# Side-chain swaps in a minibinder against a bacterial polymer-forming cytoskeletal protein

A phenylalanine, set in a short strand between polar loops, was the most distinctive residue of the site on this bacterial polymer-forming cytoskeletal protein. The binder was an 80-residue miniprotein. All structures and binding effects described here were computed, and none was measured experimentally.

Target sequence: MSKALKFTKEQKTNSFLSASVELEGKLTVKGGIRIDGTLNGFLESESTIFLGDTAVINAQIVTKSLVSSGKIKGSIAAEDTVNINYPGSVEGEIKTCNLSIEKDVFFNAKCQLLSPQNNHLPKKKKPKFPRKAIPNRD

Starting binder sequence: NPPPADSTQRFRVELDLTLRRNGERLPFHEPLFTRVPGIDPNDRAALEREARRLMEDHIRGQARFNGGEVESYSMRLRPQ

The phenylalanine, target F16, faced the binder's helix, which ran along target N14 to V21 and also reached G32, I33 and R34. The binder's second strand touched target Q11 and T13 and paired with the backbone of target E22. From the first strand, binder R10 formed salt bridges with target E22 and E24.

Each trial made a pair of swaps in the baseline, the best binder up to that point, and was compared with it.

## The helix near F16 and the strand along E22

Trial 1 combined E24R and F65I. Binder E24, in the second strand, had rested against target Q11, while F65, in the helix, had covered target N14, S15, F16, G32, I33 and R34. Predicted affinity was far lower, and the baseline stood. The variant could not be placed reliably on the target. Isoleucine, shorter and branched near the backbone, may have been unable to span that patch, although the charge reversal could also have contributed.

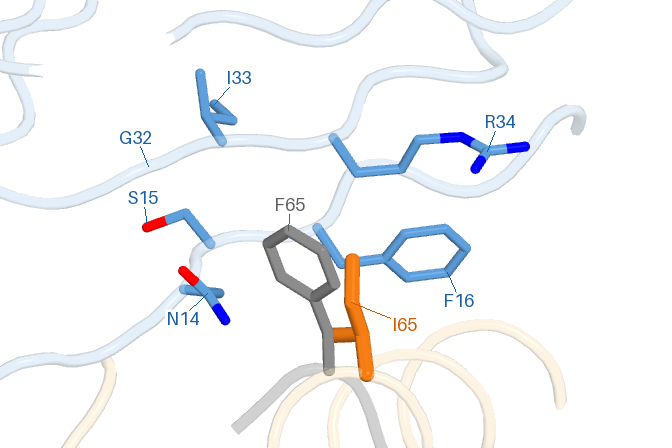
F65I beside target N14, S15, F16, G32, I33 and R34, with the old side chain gray, the new one orange and target residues blue. Here and below, any dashes link polar atoms that lie close in one sampled model; some don't hold up in repeat predictions, and the text doesn't count them.

Trial 2 introduced H29E and F33Y in the second strand. H29 had made no lasting contact, whereas F33 had lain against target E22 and E24 and shared backbone hydrogen bonding with E22. The pair was predicted to weaken binding and was dropped. The binder shifted, and E29 only grazed target K6. Y33 kept the backbone pairing but no longer packed on target E22, so the added hydroxyl may have fitted poorly.

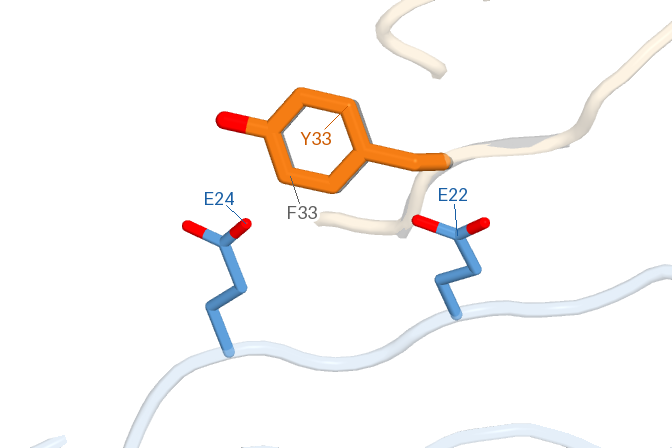
F33Y with target E22 and E24.

In trial 3, G61L accompanied F65I in the helix. G61 had just brushed target F16, beside the broad patch under F65. These swaps were predicted to destabilize the complex severely and were not kept. No dependable binding arrangement emerged. F65I was shared with trial 1, which cast suspicion on it, though leucine at 61 might also have crowded target F16.

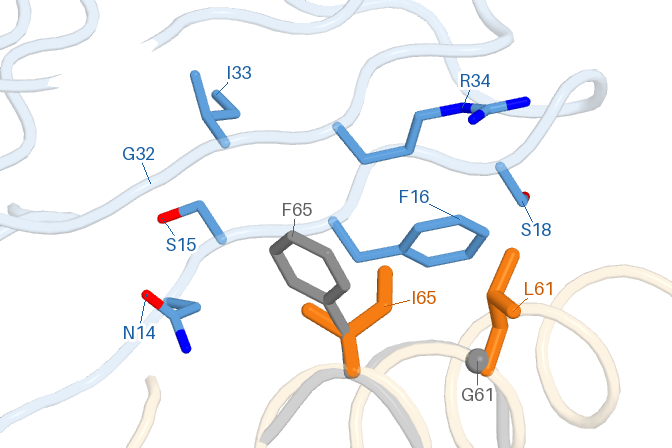
F65I and G61L laid onto the earlier design's pose, near target N14, S15, F16, S18 and G32 to R34.

Trial 4 paired L26Y with F33I. L26 had touched target Q11 and T13, and F33 had sat over the target's two glutamates. Predicted affinity was lower, leaving the baseline unchanged. In a shifted pose, Y26 scarcely reached target Q11, and I33 held target E22 but not E24. Binder T34 and R35 gained hydrogen bonds to target S20, but the binder lost the R10 salt bridge to target E24, the R21 hydrogen bond to K12 and the F65 contact with G32. The losses apparently outweighed the gains.

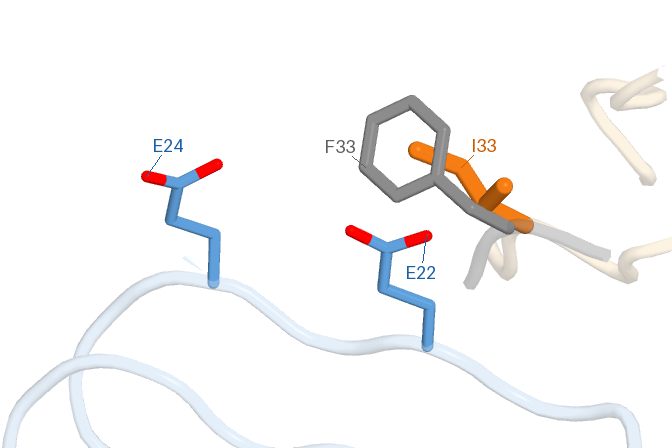
F33I with target E22 and E24.

## The Q11–N14 loop and the surface around S18

Trial 5 tested E24P and L54S. Binder E24 had contacted target Q11, and L54, in the helix, had leaned on target S20. Together they were predicted to weaken binding sharply, and both were discarded. The binder's position became uncertain. Proline removes a backbone hydrogen-bond donor and can distort a strand, while serine offers little nonpolar surface, so either could have been responsible.

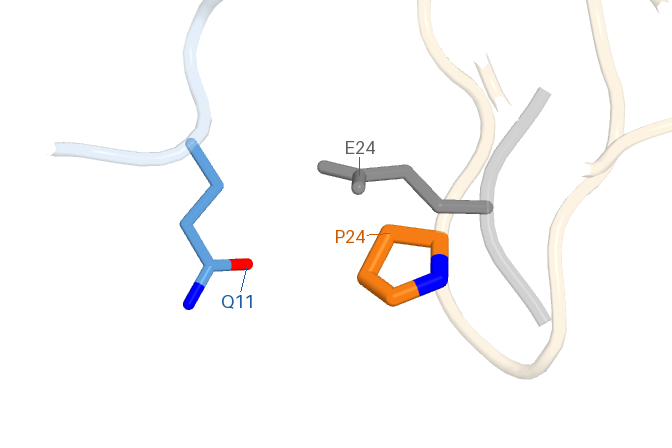
E24P with target Q11.

Trial 6 brought together E24F and N66D. Binder E24 had lain by target Q11, and N66, in the helix, had packed on target N14 and hydrogen-bonded to its backbone. The variant was set aside because its predicted affinity was lower. F24 found no stable partner, and D66 kept the hydrogen bond without the packing. As the binder moved, F65 lost target G32 and I33, suggesting that a disturbance here could spread to the neighboring patch.

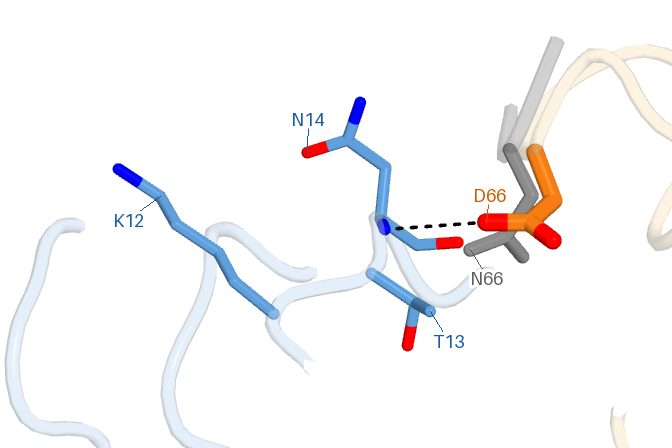
N66D with target K12, T13 and N14.

Trial 7 made the swaps P27G and H58N. P27, in the second strand, had no persistent target contact. H58, in the helix, had packed against target L17, S18 and V21 and hydrogen-bonded to the S18 backbone. The changes were predicted to destabilize the complex greatly and were abandoned. No convincing pose was obtained. Asparagine may have been too short to replace histidine, and glycine may have loosened the strand.

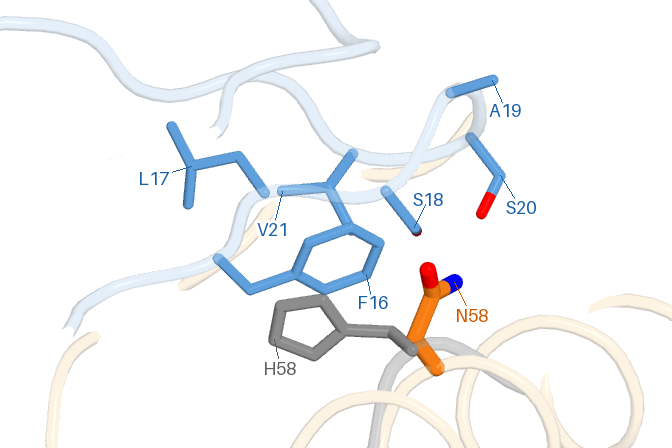
H58N laid onto the earlier design's pose, near target F16 to V21.

In trial 8, H58N came with D57E. The helix residue D57 had not engaged the target consistently, unlike its neighbor H58 at target L17, S18 and V21. Predicted affinity was much lower, so the baseline remained. Again the binder lacked a well-defined position. The recurrence pointed toward H58N, although that swap was never tested alone.

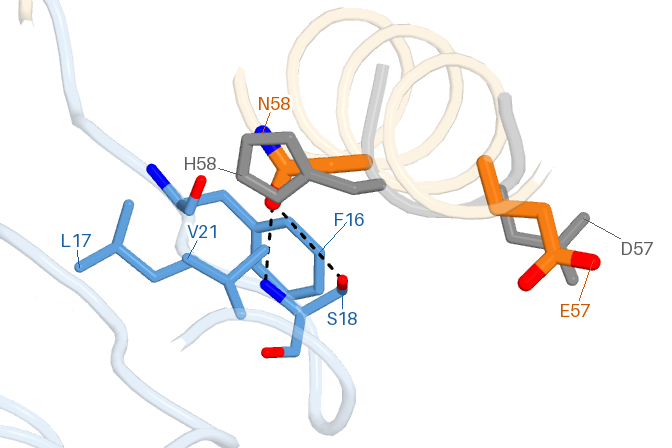
H58N and D57E with target F16, L17, S18 and V21.

## The strand and helix between S20 and F16

Trial 9 joined T34V to D57E. T34, in the second strand, had hydrogen-bonded to the backbone of target S20, while D57 had no regular partner. This pair was predicted to strengthen binding greatly and became the baseline. V34 packed on target S20, and binder R35 gained backbone pairing with that residue. Valine resembles threonine in shape and suits strands, so it may have helped the two backbones align. E57 still made no steady contact, but an indirect contribution could not be excluded. Its presence here deepened the suspicion of H58N in trial 8.

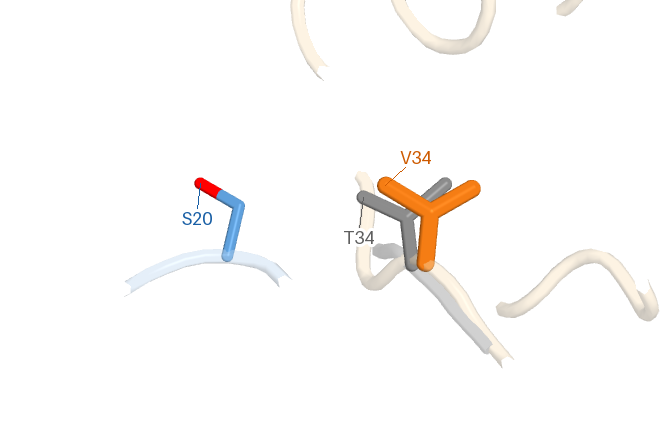
T34V with target S20.

Trial 10 applied H58Q and Q62M to the helix. H58 had contacted target L17, S18 and V21, hydrogen-bonding to S18, and Q62 had packed on target F16 and bonded to its backbone. Predicted affinity was higher, and both swaps were carried forward. Q58 hydrogen-bonded to the backbones of target F16 and S18 and to the S18 side chain, while packing on F16 and V21. M62 touched target F16 only lightly. Glutamine, longer than asparagine, seemed to take over the backbone bond given up at 62, so the swaps may have worked together.

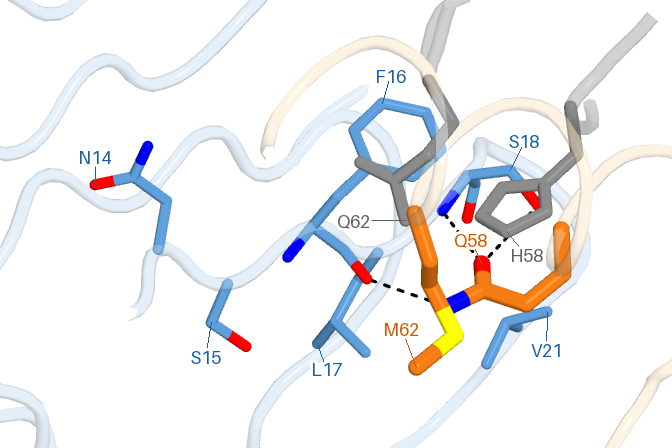
H58Q and Q62M with target N14 to S18 and V21.

Trial 11 combined Q58E with F65A. Q58 had bonded to target F16 and S18, and F65 had covered target N14 to F16 and G32 to R34, with its backbone bonded to N14. The swaps were predicted to weaken binding drastically and were rejected. The binder settled differently, with A65 against target V29 and I33, and E58 bonded to target L17 and S18 but no longer to F16. New contacts formed with target L23 and K30, while the binder's R10, R21 and F28 lost their links to target E24, K12 and T13, respectively. Removing the large side chain probably freed the helix to move, and glutamate cannot donate hydrogen bonds as glutamine does.

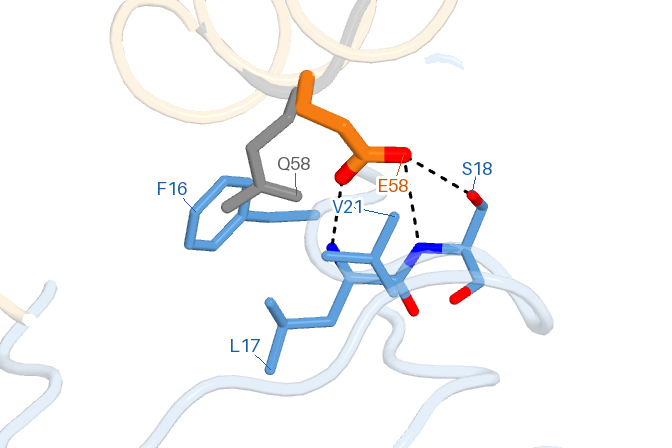
Q58E with target F16, L17, S18 and V21, the old binder laid onto the new pose.

Trial 12 placed F28W and F33L in the second strand. F28 had rested on target T13, and F33 had packed on target E24 while pairing with E22. Predicted affinity was far lower, and neither swap was retained. The pose moved, leaving W28 in faint contact with target S15 and L33 on target E22 instead of E24. Binder R10 lost its salt bridge to target E24, and L32 left target L23. Every replacement of F33 had come with a shift, hinting that its plain ring helped seat the strand, though each had a companion swap.

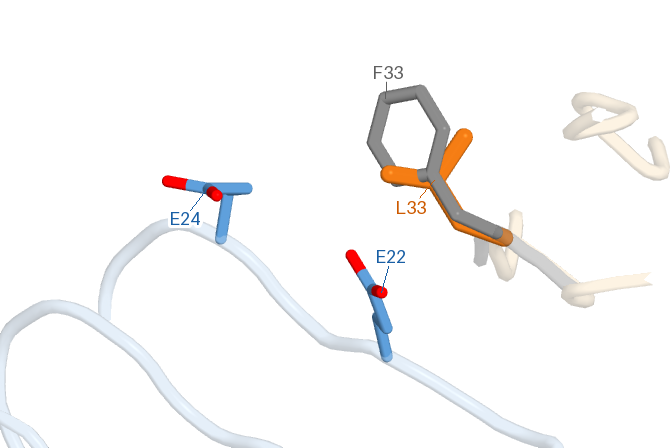
F33L with target E22 and E24.

Trial 13 introduced E30M and F65M. E30, in the second strand, had no sustained contact, whereas F65 had spanned target N14 to F16 and G32 to R34. The pair was predicted to stabilize the complex and formed the new baseline. M65 kept the backbone bond to target N14 and packed on N14, F16, I33 and R34. Binder M62 picked up target S15, and M30 skimmed target S15 to L17. Long, flexible methionine plausibly reached where isoleucine and alanine could not, and replacing E30 may have removed a charge from a partly nonpolar surface.

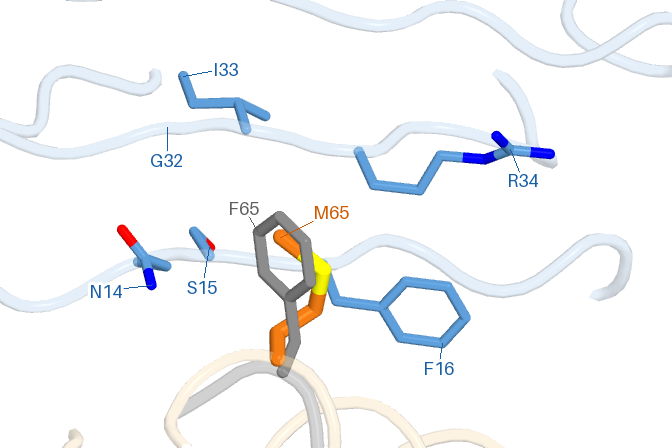
F65M with target N14, S15, F16, G32, I33 and R34.

## Polar contacts near Q11, K12 and E22

Trial 14 tested R21K and E24Q. R21, in the first strand, had hydrogen-bonded to the backbone of target K12, and binder E24 by now both packed on and bonded to target Q11. Predicted affinity was essentially unchanged, and the baseline was kept. K21 had no steady contact, and Q24 barely met target Q11. These loop hydrogen bonds therefore appeared to contribute little.

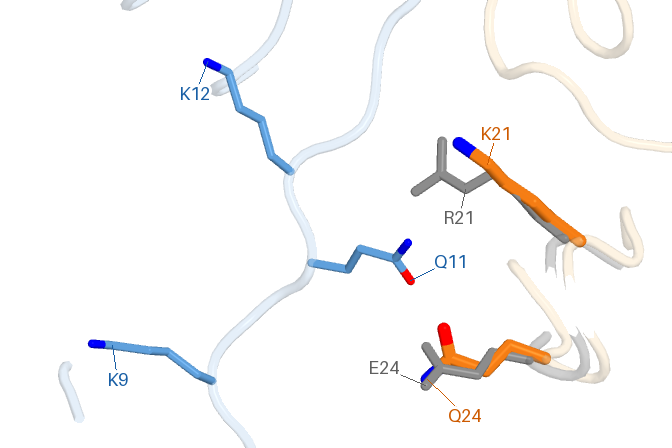
E24Q and R21K with target K9, Q11 and K12.

Trial 15 paired R35K with M62H. R35 had formed a salt bridge with target E22 and backbone pairing with S20, while M62 had lain against target S15 and F16. The swaps were predicted to leave binding about the same and were not adopted. K35 preserved the pairing but lost the salt bridge. H62 packed on target S15 and hydrogen-bonded to the F16 backbone. Either the salt bridge was dispensable or the new bond offset its loss.

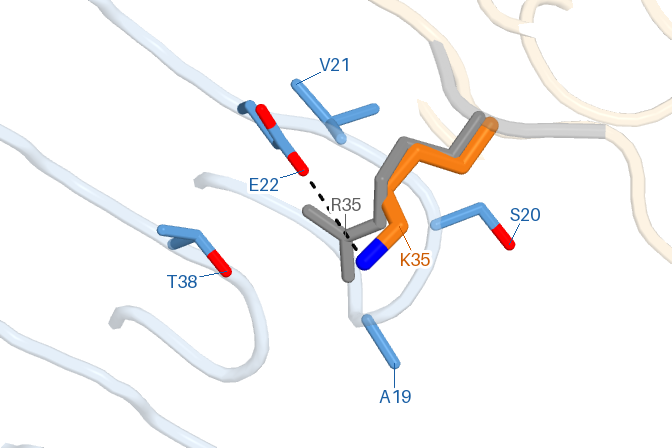
R35K with target A19 to E22 and T38.

Trial 16 made the swaps E24D and F28H. Binder E24 had bonded to target Q11, and F28 had packed on target T13. Predicted affinity hardly moved, so the baseline stayed. D24 and H28 made only glancing contact with those same partners, again suggesting that close contact with this loop was not essential.

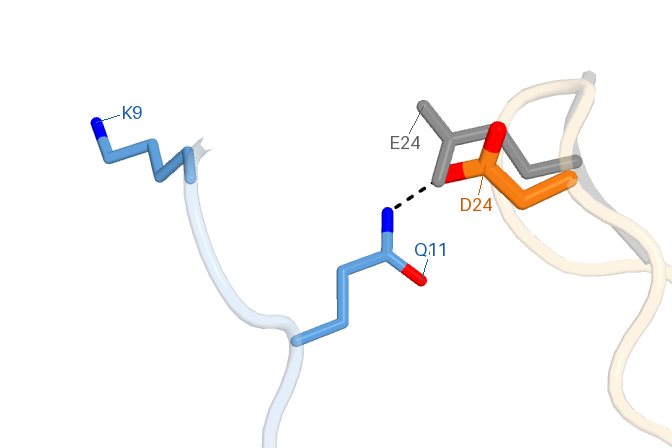
E24D with target K9 and Q11.

## The interface as a whole

The best design came from trial 13 and carried E30M, T34V, D57E, H58Q, Q62M and F65M. Its interface was modelled with confidence, and its predicted affinity was far higher than that of the starting binder.

Final binder sequence: NPPPADSTQRFRVELDLTLRRNGERLPFHMPLFVRVPGIDPNDRAALEREARRLMEEQIRGMARMNGGEVESYSMRLRPQ

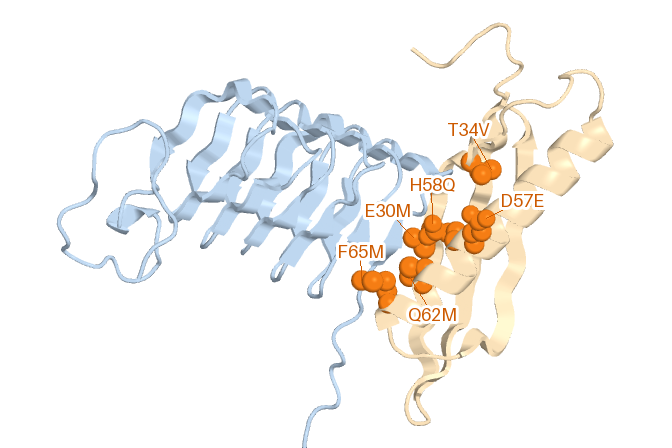
The final complex, with the target pale blue, the binder pale orange and side chains that differ from the start as orange spheres.

Because swaps came in pairs, preferences at single positions remained inferences. The predictions favored a binder strand paired with target S20 and E22, with phenylalanine at 33 and a small, nonpolar, branched residue at 34. In the helix, they favored glutamine at 58, long enough to hydrogen-bond to target F16 and S18, and a large side chain at 65, methionine or phenylalanine, across target N14, F16, I33 and R34. Methionine at 30 accompanied a gain, and position 62 accepted methionine or histidine. Binder R10, never swapped, bridged target E22 and E24, and it lost the E24 link in several variants predicted to bind more weakly.

The predictions tolerated modest changes at binder positions 21, 24, 28 and 35. They argued against replacing F33, placing asparagine or glutamate at 58, or shortening 65 to isoleucine or alanine. Arginine, proline or phenylalanine at 24 and tryptophan at 28 appeared only in poorer variants. Above all, the predictions favored keeping the strand paired and the helix seated around target F16.